# Side-chain replacements in a minibinder against a Savagea SMI1/KNR4 family protein

The target is an SMI1/KNR4 family protein from Savagea, or possibly one domain of it.

Target sequence: MLRIENFWEMSEYATETYVAPTPTDEEIKTVEQRLGYTLPSRYIDFMRGQNGGIPIRSTYPTSEATSWAEDHIAITAFFPLSSTHQYGIAGEMGTHFWESEWGYPAIGVAICDCPSAGHDLVYLDYRACGPTGEPSVVHIDVECEQETKLADNFEQFINGLRLEEEWDV

Starting binder sequence: MKLTRRERRKERQIARFARFLAKVRSGRIKSLLLLEHFYLHAKYYFTPEQAERIFATAIILYEEAKARQ

All structures and binding outcomes described here are computed predictions, not measurements.

## Trial 1: E36S

The replacement evaluated is E36S, and the resulting binder is predicted to be looser than the starting design. In binder helix 2, E36 hydrogen-bonds to target Q86, whereas serine only grazes target Y87. The shorter side chain probably cannot reach Q86. The starting sequence remains the working design.

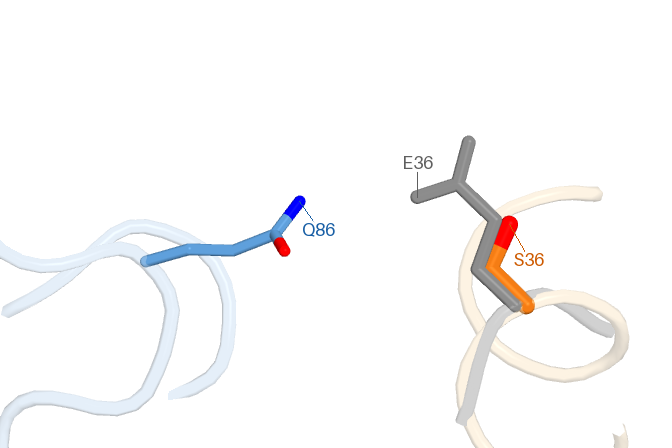
E36S beside target Q86, with the old side chain in gray, the new one in orange and target residues in blue. Here and below, any dashes link polar atoms that lie close in one sampled model; the description keeps to bonds found in a majority of the models.

## Trial 2: L34F

The L34F variant is a weaker predicted binder than the working design. L34, in helix 2, rests against target F97, W98 and W102. Phenylalanine keeps these neighbours and adds target E101, so the contacts do not readily explain the decline. L34 stays.

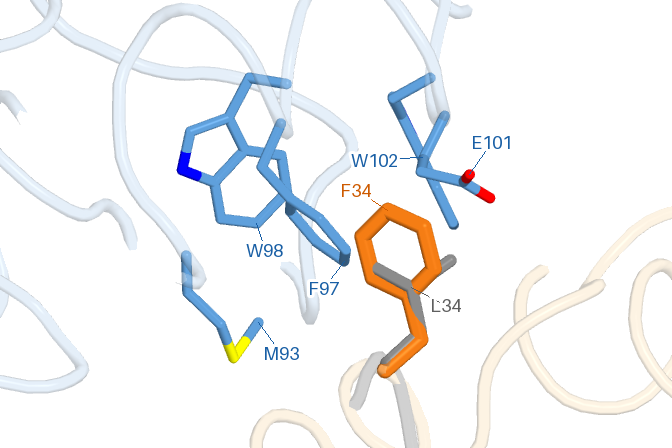
L34F with target M93, F97, W98, E101 and W102.

## Trial 3: L33E/L40F

With L33E/L40F, the modelled association deteriorates sharply. In helix 2, L33 lies against target E92, M93 and F97, and L40 against target Y13, T17 and Y87. The variant cannot be placed reliably, so its contacts are unknown. A carboxylate near E92 may be unfavourable, but the two effects cannot be separated. Neither replacement is kept.

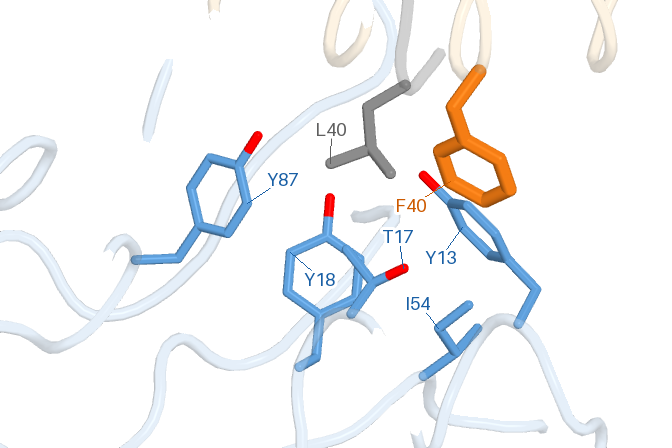
L40F with target Y13, T17, Y18, I54 and Y87.

## Trial 4: L33N

For L33N, the predicted verdict is an impaired binder. Asparagine hydrogen-bonds to target E92 and still meets target M93 and F97. That bond apparently does not repay the cost of placing an amide against two nonpolar side chains, and leucine is retained.

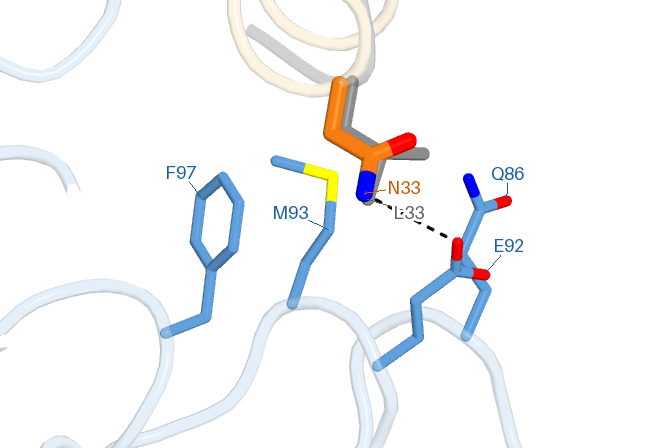
L33N with target Q86, E92, M93 and F97.

## Trial 5: L40R

Evaluating L40R gives a binder predicted to be much tighter than the working design. Leucine touches target Y13, T17 and Y87, and its backbone hydrogen-bonds to Y13. Arginine concentrates on Y87, lying against it and forming a hydrogen bond. In helix 1, binder R6 gains a salt bridge to target E164, and binder R16 gains one to target E143. The benefit may come both from a long hydrogen-bond donor beside the tyrosine and from these distant adjustments. L40R enters the working design.

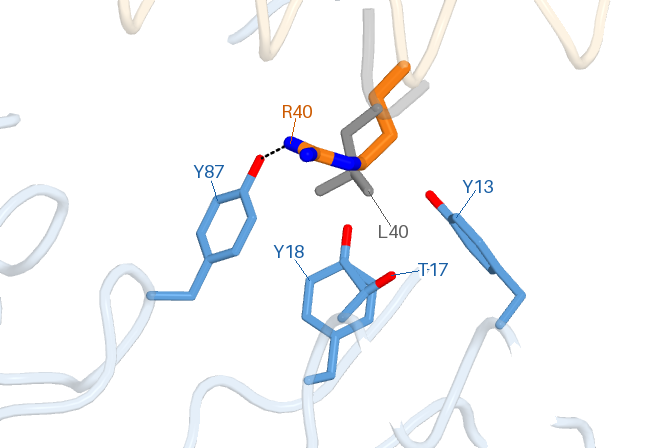
L40R with target Y13, T17, Y18 and Y87.

## Trial 6: R6A/R12F

The R6A/R12F variant is predicted to bind far more weakly than the working design. In helix 1, R6 forms salt bridges with target E164 and D168, while R12 pairs with target E70 and hydrogen-bonds to the target W68 backbone. Alanine makes no lasting contact, and phenylalanine only brushes W68. Removing positive charge from this acidic surface is a plausible cause. Both arginines stay.

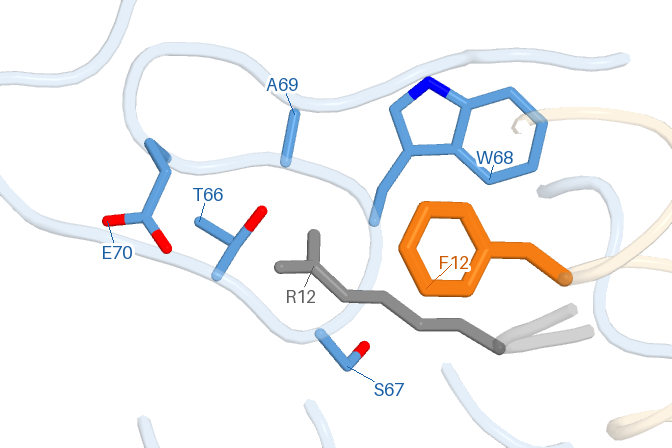
R12F with target T66, S67, W68, A69 and E70.

## Trial 7: F17Y

With F17Y, the computed association worsens greatly. F17, in helix 1, sits against target S116 and A117, whereas tyrosine here holds no consistent contact. Binder R6 also loses target E164, and binder R9 leaves target H72. The helix may settle differently, though the contacts do not show why a hydroxyl would cause this. The working design is unchanged.

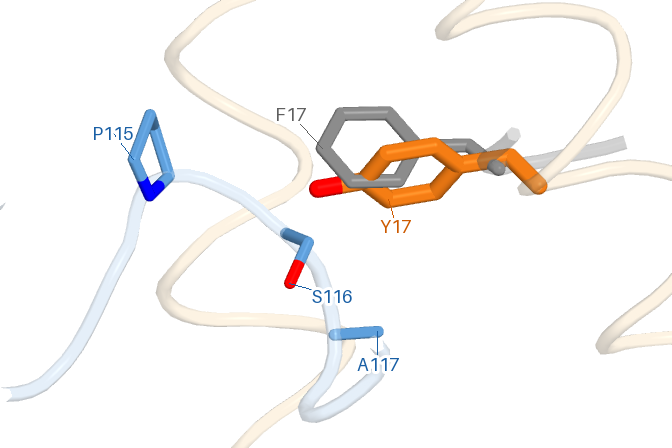
F17Y with target P115, S116 and A117.

## Trial 8: F38R

The prediction for F38R is a severely impaired binder. F38, in helix 2, touches target A117. Arginine keeps that contact and hydrogen-bonds to the backbone of target S116 and A117, but binder R6, R9 and R16 lose contacts with target E164, H72 and H119, respectively. These losses may outweigh the new bonds. F38 is retained.

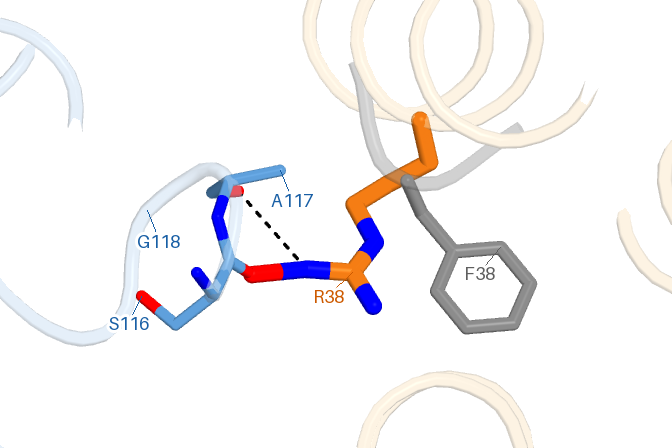
F38R with target S116, A117 and G118.

## Trial 9: H41E/Y45N

H41E/Y45N yields a binder expected to be much looser than the working design. H41, in helix 2, hydrogen-bonds to target D113 and the target C114 backbone. Glutamate bonds to the target A117 backbone instead and brings its negative charge close to D113. Binder Y45 skims target W68 and P115, while asparagine finds no regular partner. Charge repulsion may contribute, although it is not tested alone. The pair is dropped.

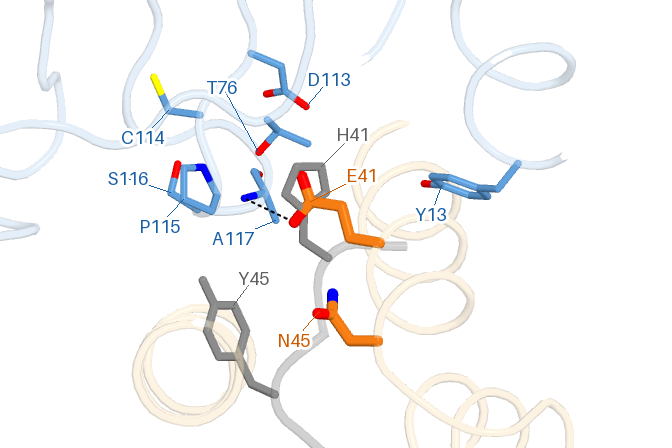
H41E/Y45N with target Y13, T76, D113, C114, P115, S116 and A117.

## Trial 10: H37F/H41Q

The H37F/H41Q variant is a far weaker predicted binder than the working design. Both histidines, a turn apart in helix 2, hydrogen-bond to target D113, and H37 also bonds to target Y87. No dependable arrangement of the complex emerges. Losing both histidines together may leave D113 poorly partnered. The pair is not adopted.

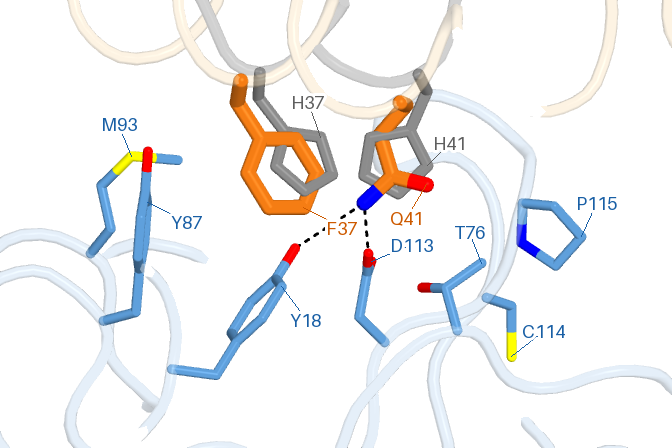
H37F/H41Q with target Y18, T76, Y87, M93, D113, C114 and P115.

## Trial 11: L33F/Y44H

With L33F/Y44H, the predicted association falls off steeply. Binder L33 fits against target E92, M93 and F97, while Y44, further along helix 2, lightly touches target Y13 and I54. The variant's position is too uncertain to assign contacts or apportion the loss. Both original residues remain.

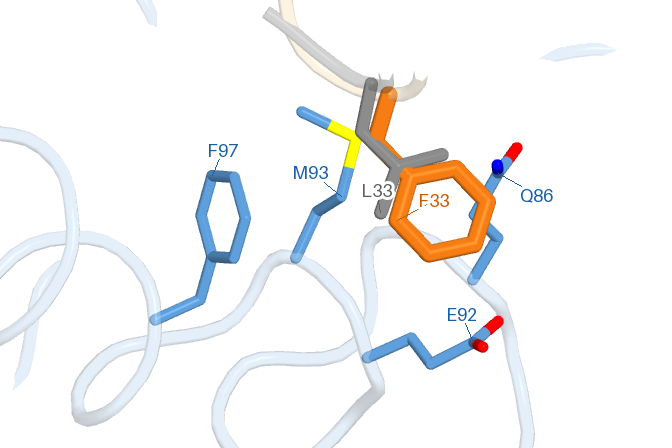
L33F with target Q86, E92, M93 and F97.

## Trial 12: R5V/Y44L

For R5V/Y44L, the computed verdict is an impaired binder. R5, early in helix 1, forms salt bridges with target E70 and D71. Valine instead lies against target E164, E165 and D168, and binder R6 loses its bridges to E164 and D168. Binder L44 makes firmer contact with target Y13 than the tyrosine does. The lost charge pairing probably outweighs this, and neither replacement is kept.

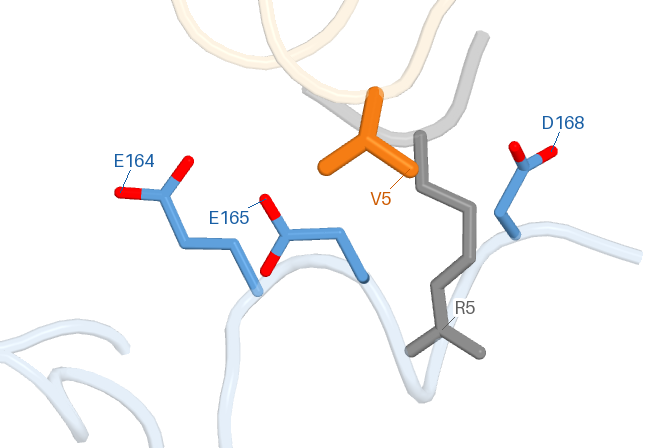
R5V with target E164, E165 and D168, the old binder superimposed on the new pose.

## Trial 13: R9M/R19Q

Evaluating R9M/R19Q gives a much looser binder than the working design in the model. In helix 1, R9 touches target W68 and H72 and forms salt bridges with target E164 and D168, and methionine keeps only W68. R19 pairs with target E143, whereas glutamine rests against target H119. Binder R5 also loses its salt bridges. Neutral side chains appear to be poor substitutes here, so both arginines stay.

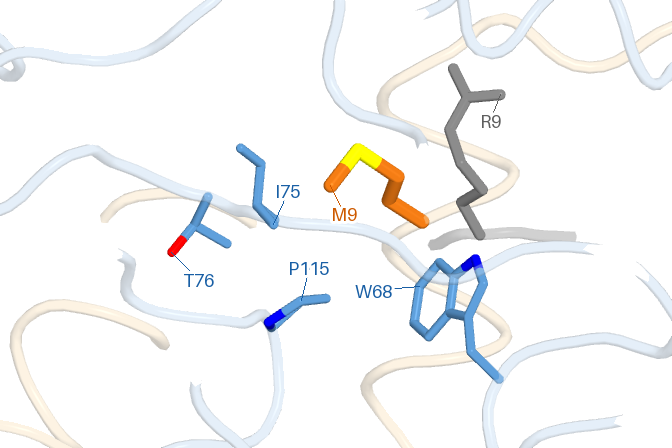
R9M with target W68, I75, T76 and P115, the old binder superimposed on the new pose.

## Trial 14: R16S/R40W

The R16S/R40W variant is predicted to bind much more weakly than the working design. R16, in helix 1, hydrogen-bonds to target S67 and forms salt bridges with target D120, D141 and E143. Serine offers only a bond to the target S116 backbone. Binder W40 meets target Y13 and gives up the arginine's hold on target Y87. Either loss could be costly, and the pair is discarded.

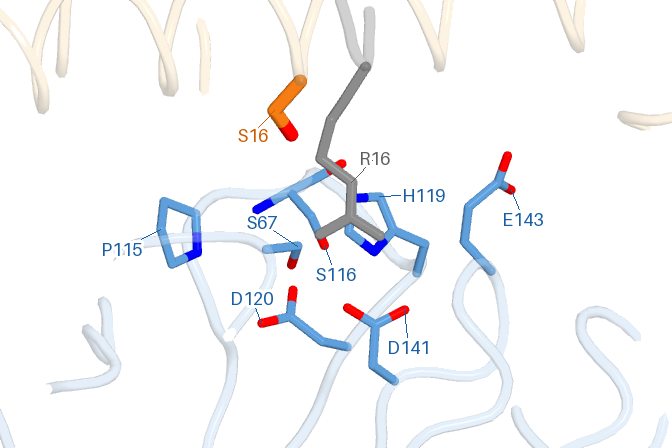
R16S with target S67, P115, S116, H119, D120, D141 and E143.

## Trial 15: R19K/Y45M

With R19K/Y45M, the modelled association deteriorates. Lysine preserves the charge of binder R19 but loses its salt bridge to target E143, only grazing target H119. Binder M45 loses the tyrosine's light contact with target W68 and P115. Arginine's reach may matter as well as its charge, though the paired replacement leaves this open. Neither is carried forward.

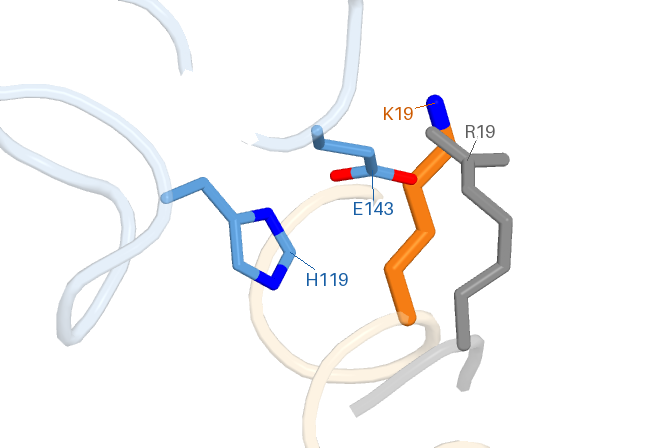
R19K with target H119 and E143.

## Trial 16: R9V/L34W

The predicted verdict on R9V/L34W is a greatly impaired binder. Valine lacks the charge that binder R9 presents to target E164 and D168. Tryptophan may be too bulky for the site of binder L34, against target F97, W98 and W102. Both explanations are tentative because the variant has no trustworthy placement. The working design stands.

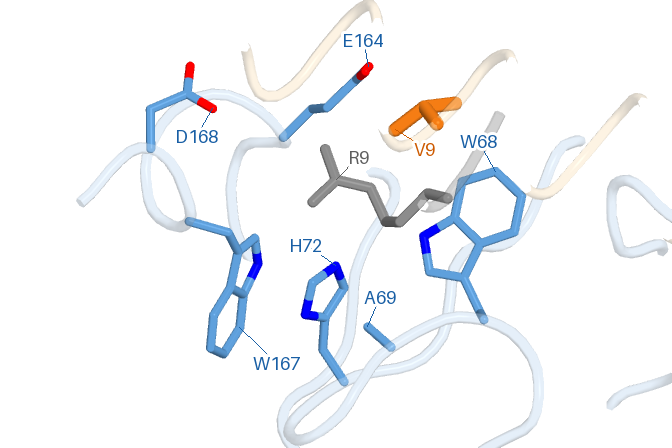
R9V with target W68, A69, H72, E164, W167 and D168.

## Trial 17: F20D

F20D produces a binder predicted to be far looser than the working design. F20, in helix 1, covers target W102, A117 and H119. Aspartate hydrogen-bonds to H119 but abandons the other two and approaches target E143. Lost nonpolar contact and charge repulsion probably both contribute, and F20 stays.

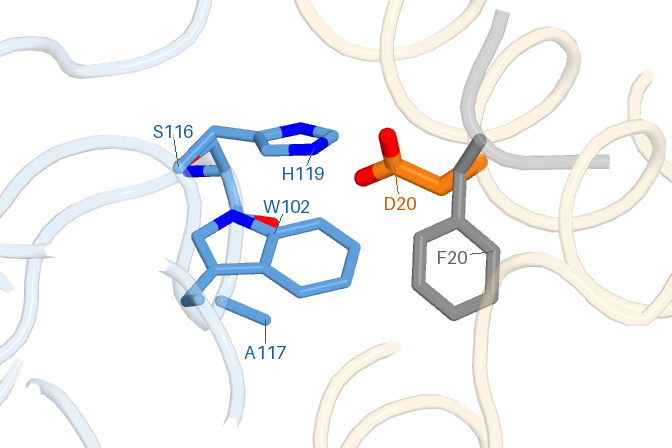
F20D with target W102, S116, A117 and H119.

## Trial 18: L34E

The L34E variant is a much weaker computed binder than the working design. Glutamate touches target F97 and hydrogen-bonds to target W102, but loses leucine's contact with target W98. Binder S31 and L33 also lose F97. Taken with L34F, this suggests that the aromatic patch prefers a nonpolar side chain of leucine's shape. L34 is retained.

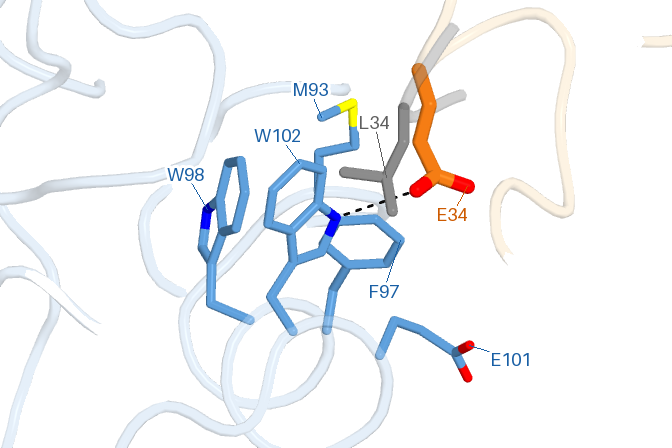
L34E with target M93, F97, W98, E101 and W102.

## Trial 19: F17Y/H37F

With F17Y/H37F, the predicted association improves. Binder F37 gives up histidine's hydrogen bonds to target Y87 and D113 but lies against both, along with target M93 and W98. Binder Y17 now keeps the phenylalanine's contacts with target S116 and A117. Elsewhere, binder K23 gains a hydrogen bond to target H119, while binder H41 loses its bond to D113.

A nonpolar ring may suit the largely hydrophobic surroundings of position 37. However, F17Y alone and H37F/H41Q both fare far worse, so the gain can be assigned only to this combination. Both replacements enter the working design.

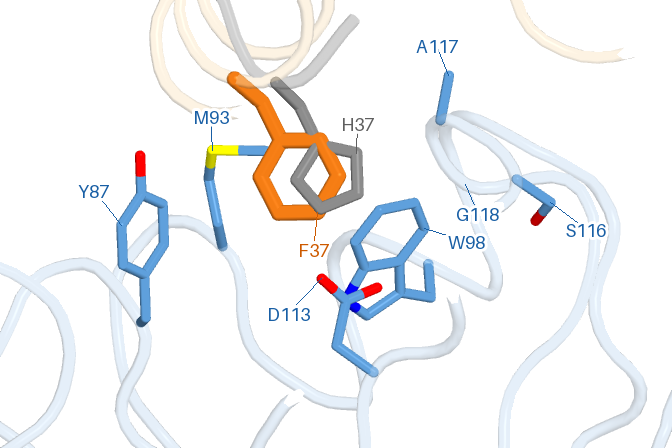
H37F with target Y87, M93, W98, D113, S116, A117 and G118.

## The final design and what the target favours

The best design overall is F17Y/H37F/L40R, which is predicted to bind far better than the starting design, with a confidently modelled interface.

Final binder sequence: MKLTRRERRKERQIARYARFLAKVRSGRIKSLLLLEFFYRHAKYYFTPEQAERIFATAIILYEEAKARQ

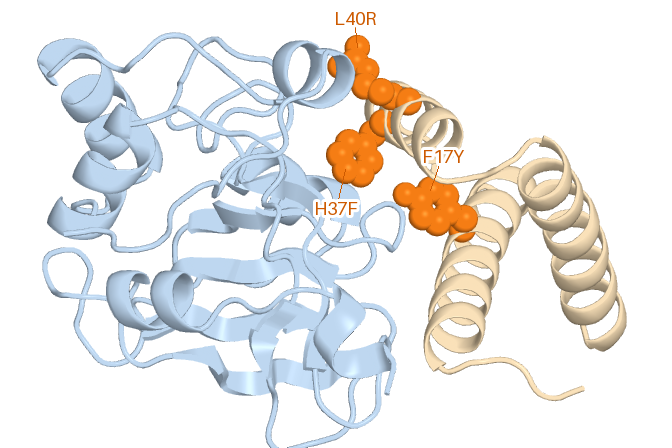
The final complex, with the target in pale blue, the binder in pale orange and side chains that differ from the start as orange spheres.

Along binder helix 1, the predictions favour long, positively charged side chains facing the target's acidic residues. R6 and R9 pair with target E164 and D168, R16 with target D141 and E143, and R19 and K23 with E143. Binder R12 engages target W68. Every variant that replaces an arginine in this helix fares worse, although each carries a second replacement.

Around target M93, F97, W98 and W102, the predictions favour nonpolar side chains: phenylalanine at binder position 20, leucine at 33 and 34, and phenylalanine at 37 when accompanied by Y17. Further along helix 2, they favour arginine at 40, against target Y13 and Y87. They also support keeping binder E36, F38 and H41, the last of which now hydrogen-bonds to target Y18.

The predictions disfavour acidic residues at binder positions 20 and 34, and probably at 41, as well as a larger ring at 34. Trading a nonpolar side chain for a hydrogen-bonding one also fares poorly at 33 and 38, so a new bond is not enough to justify a replacement.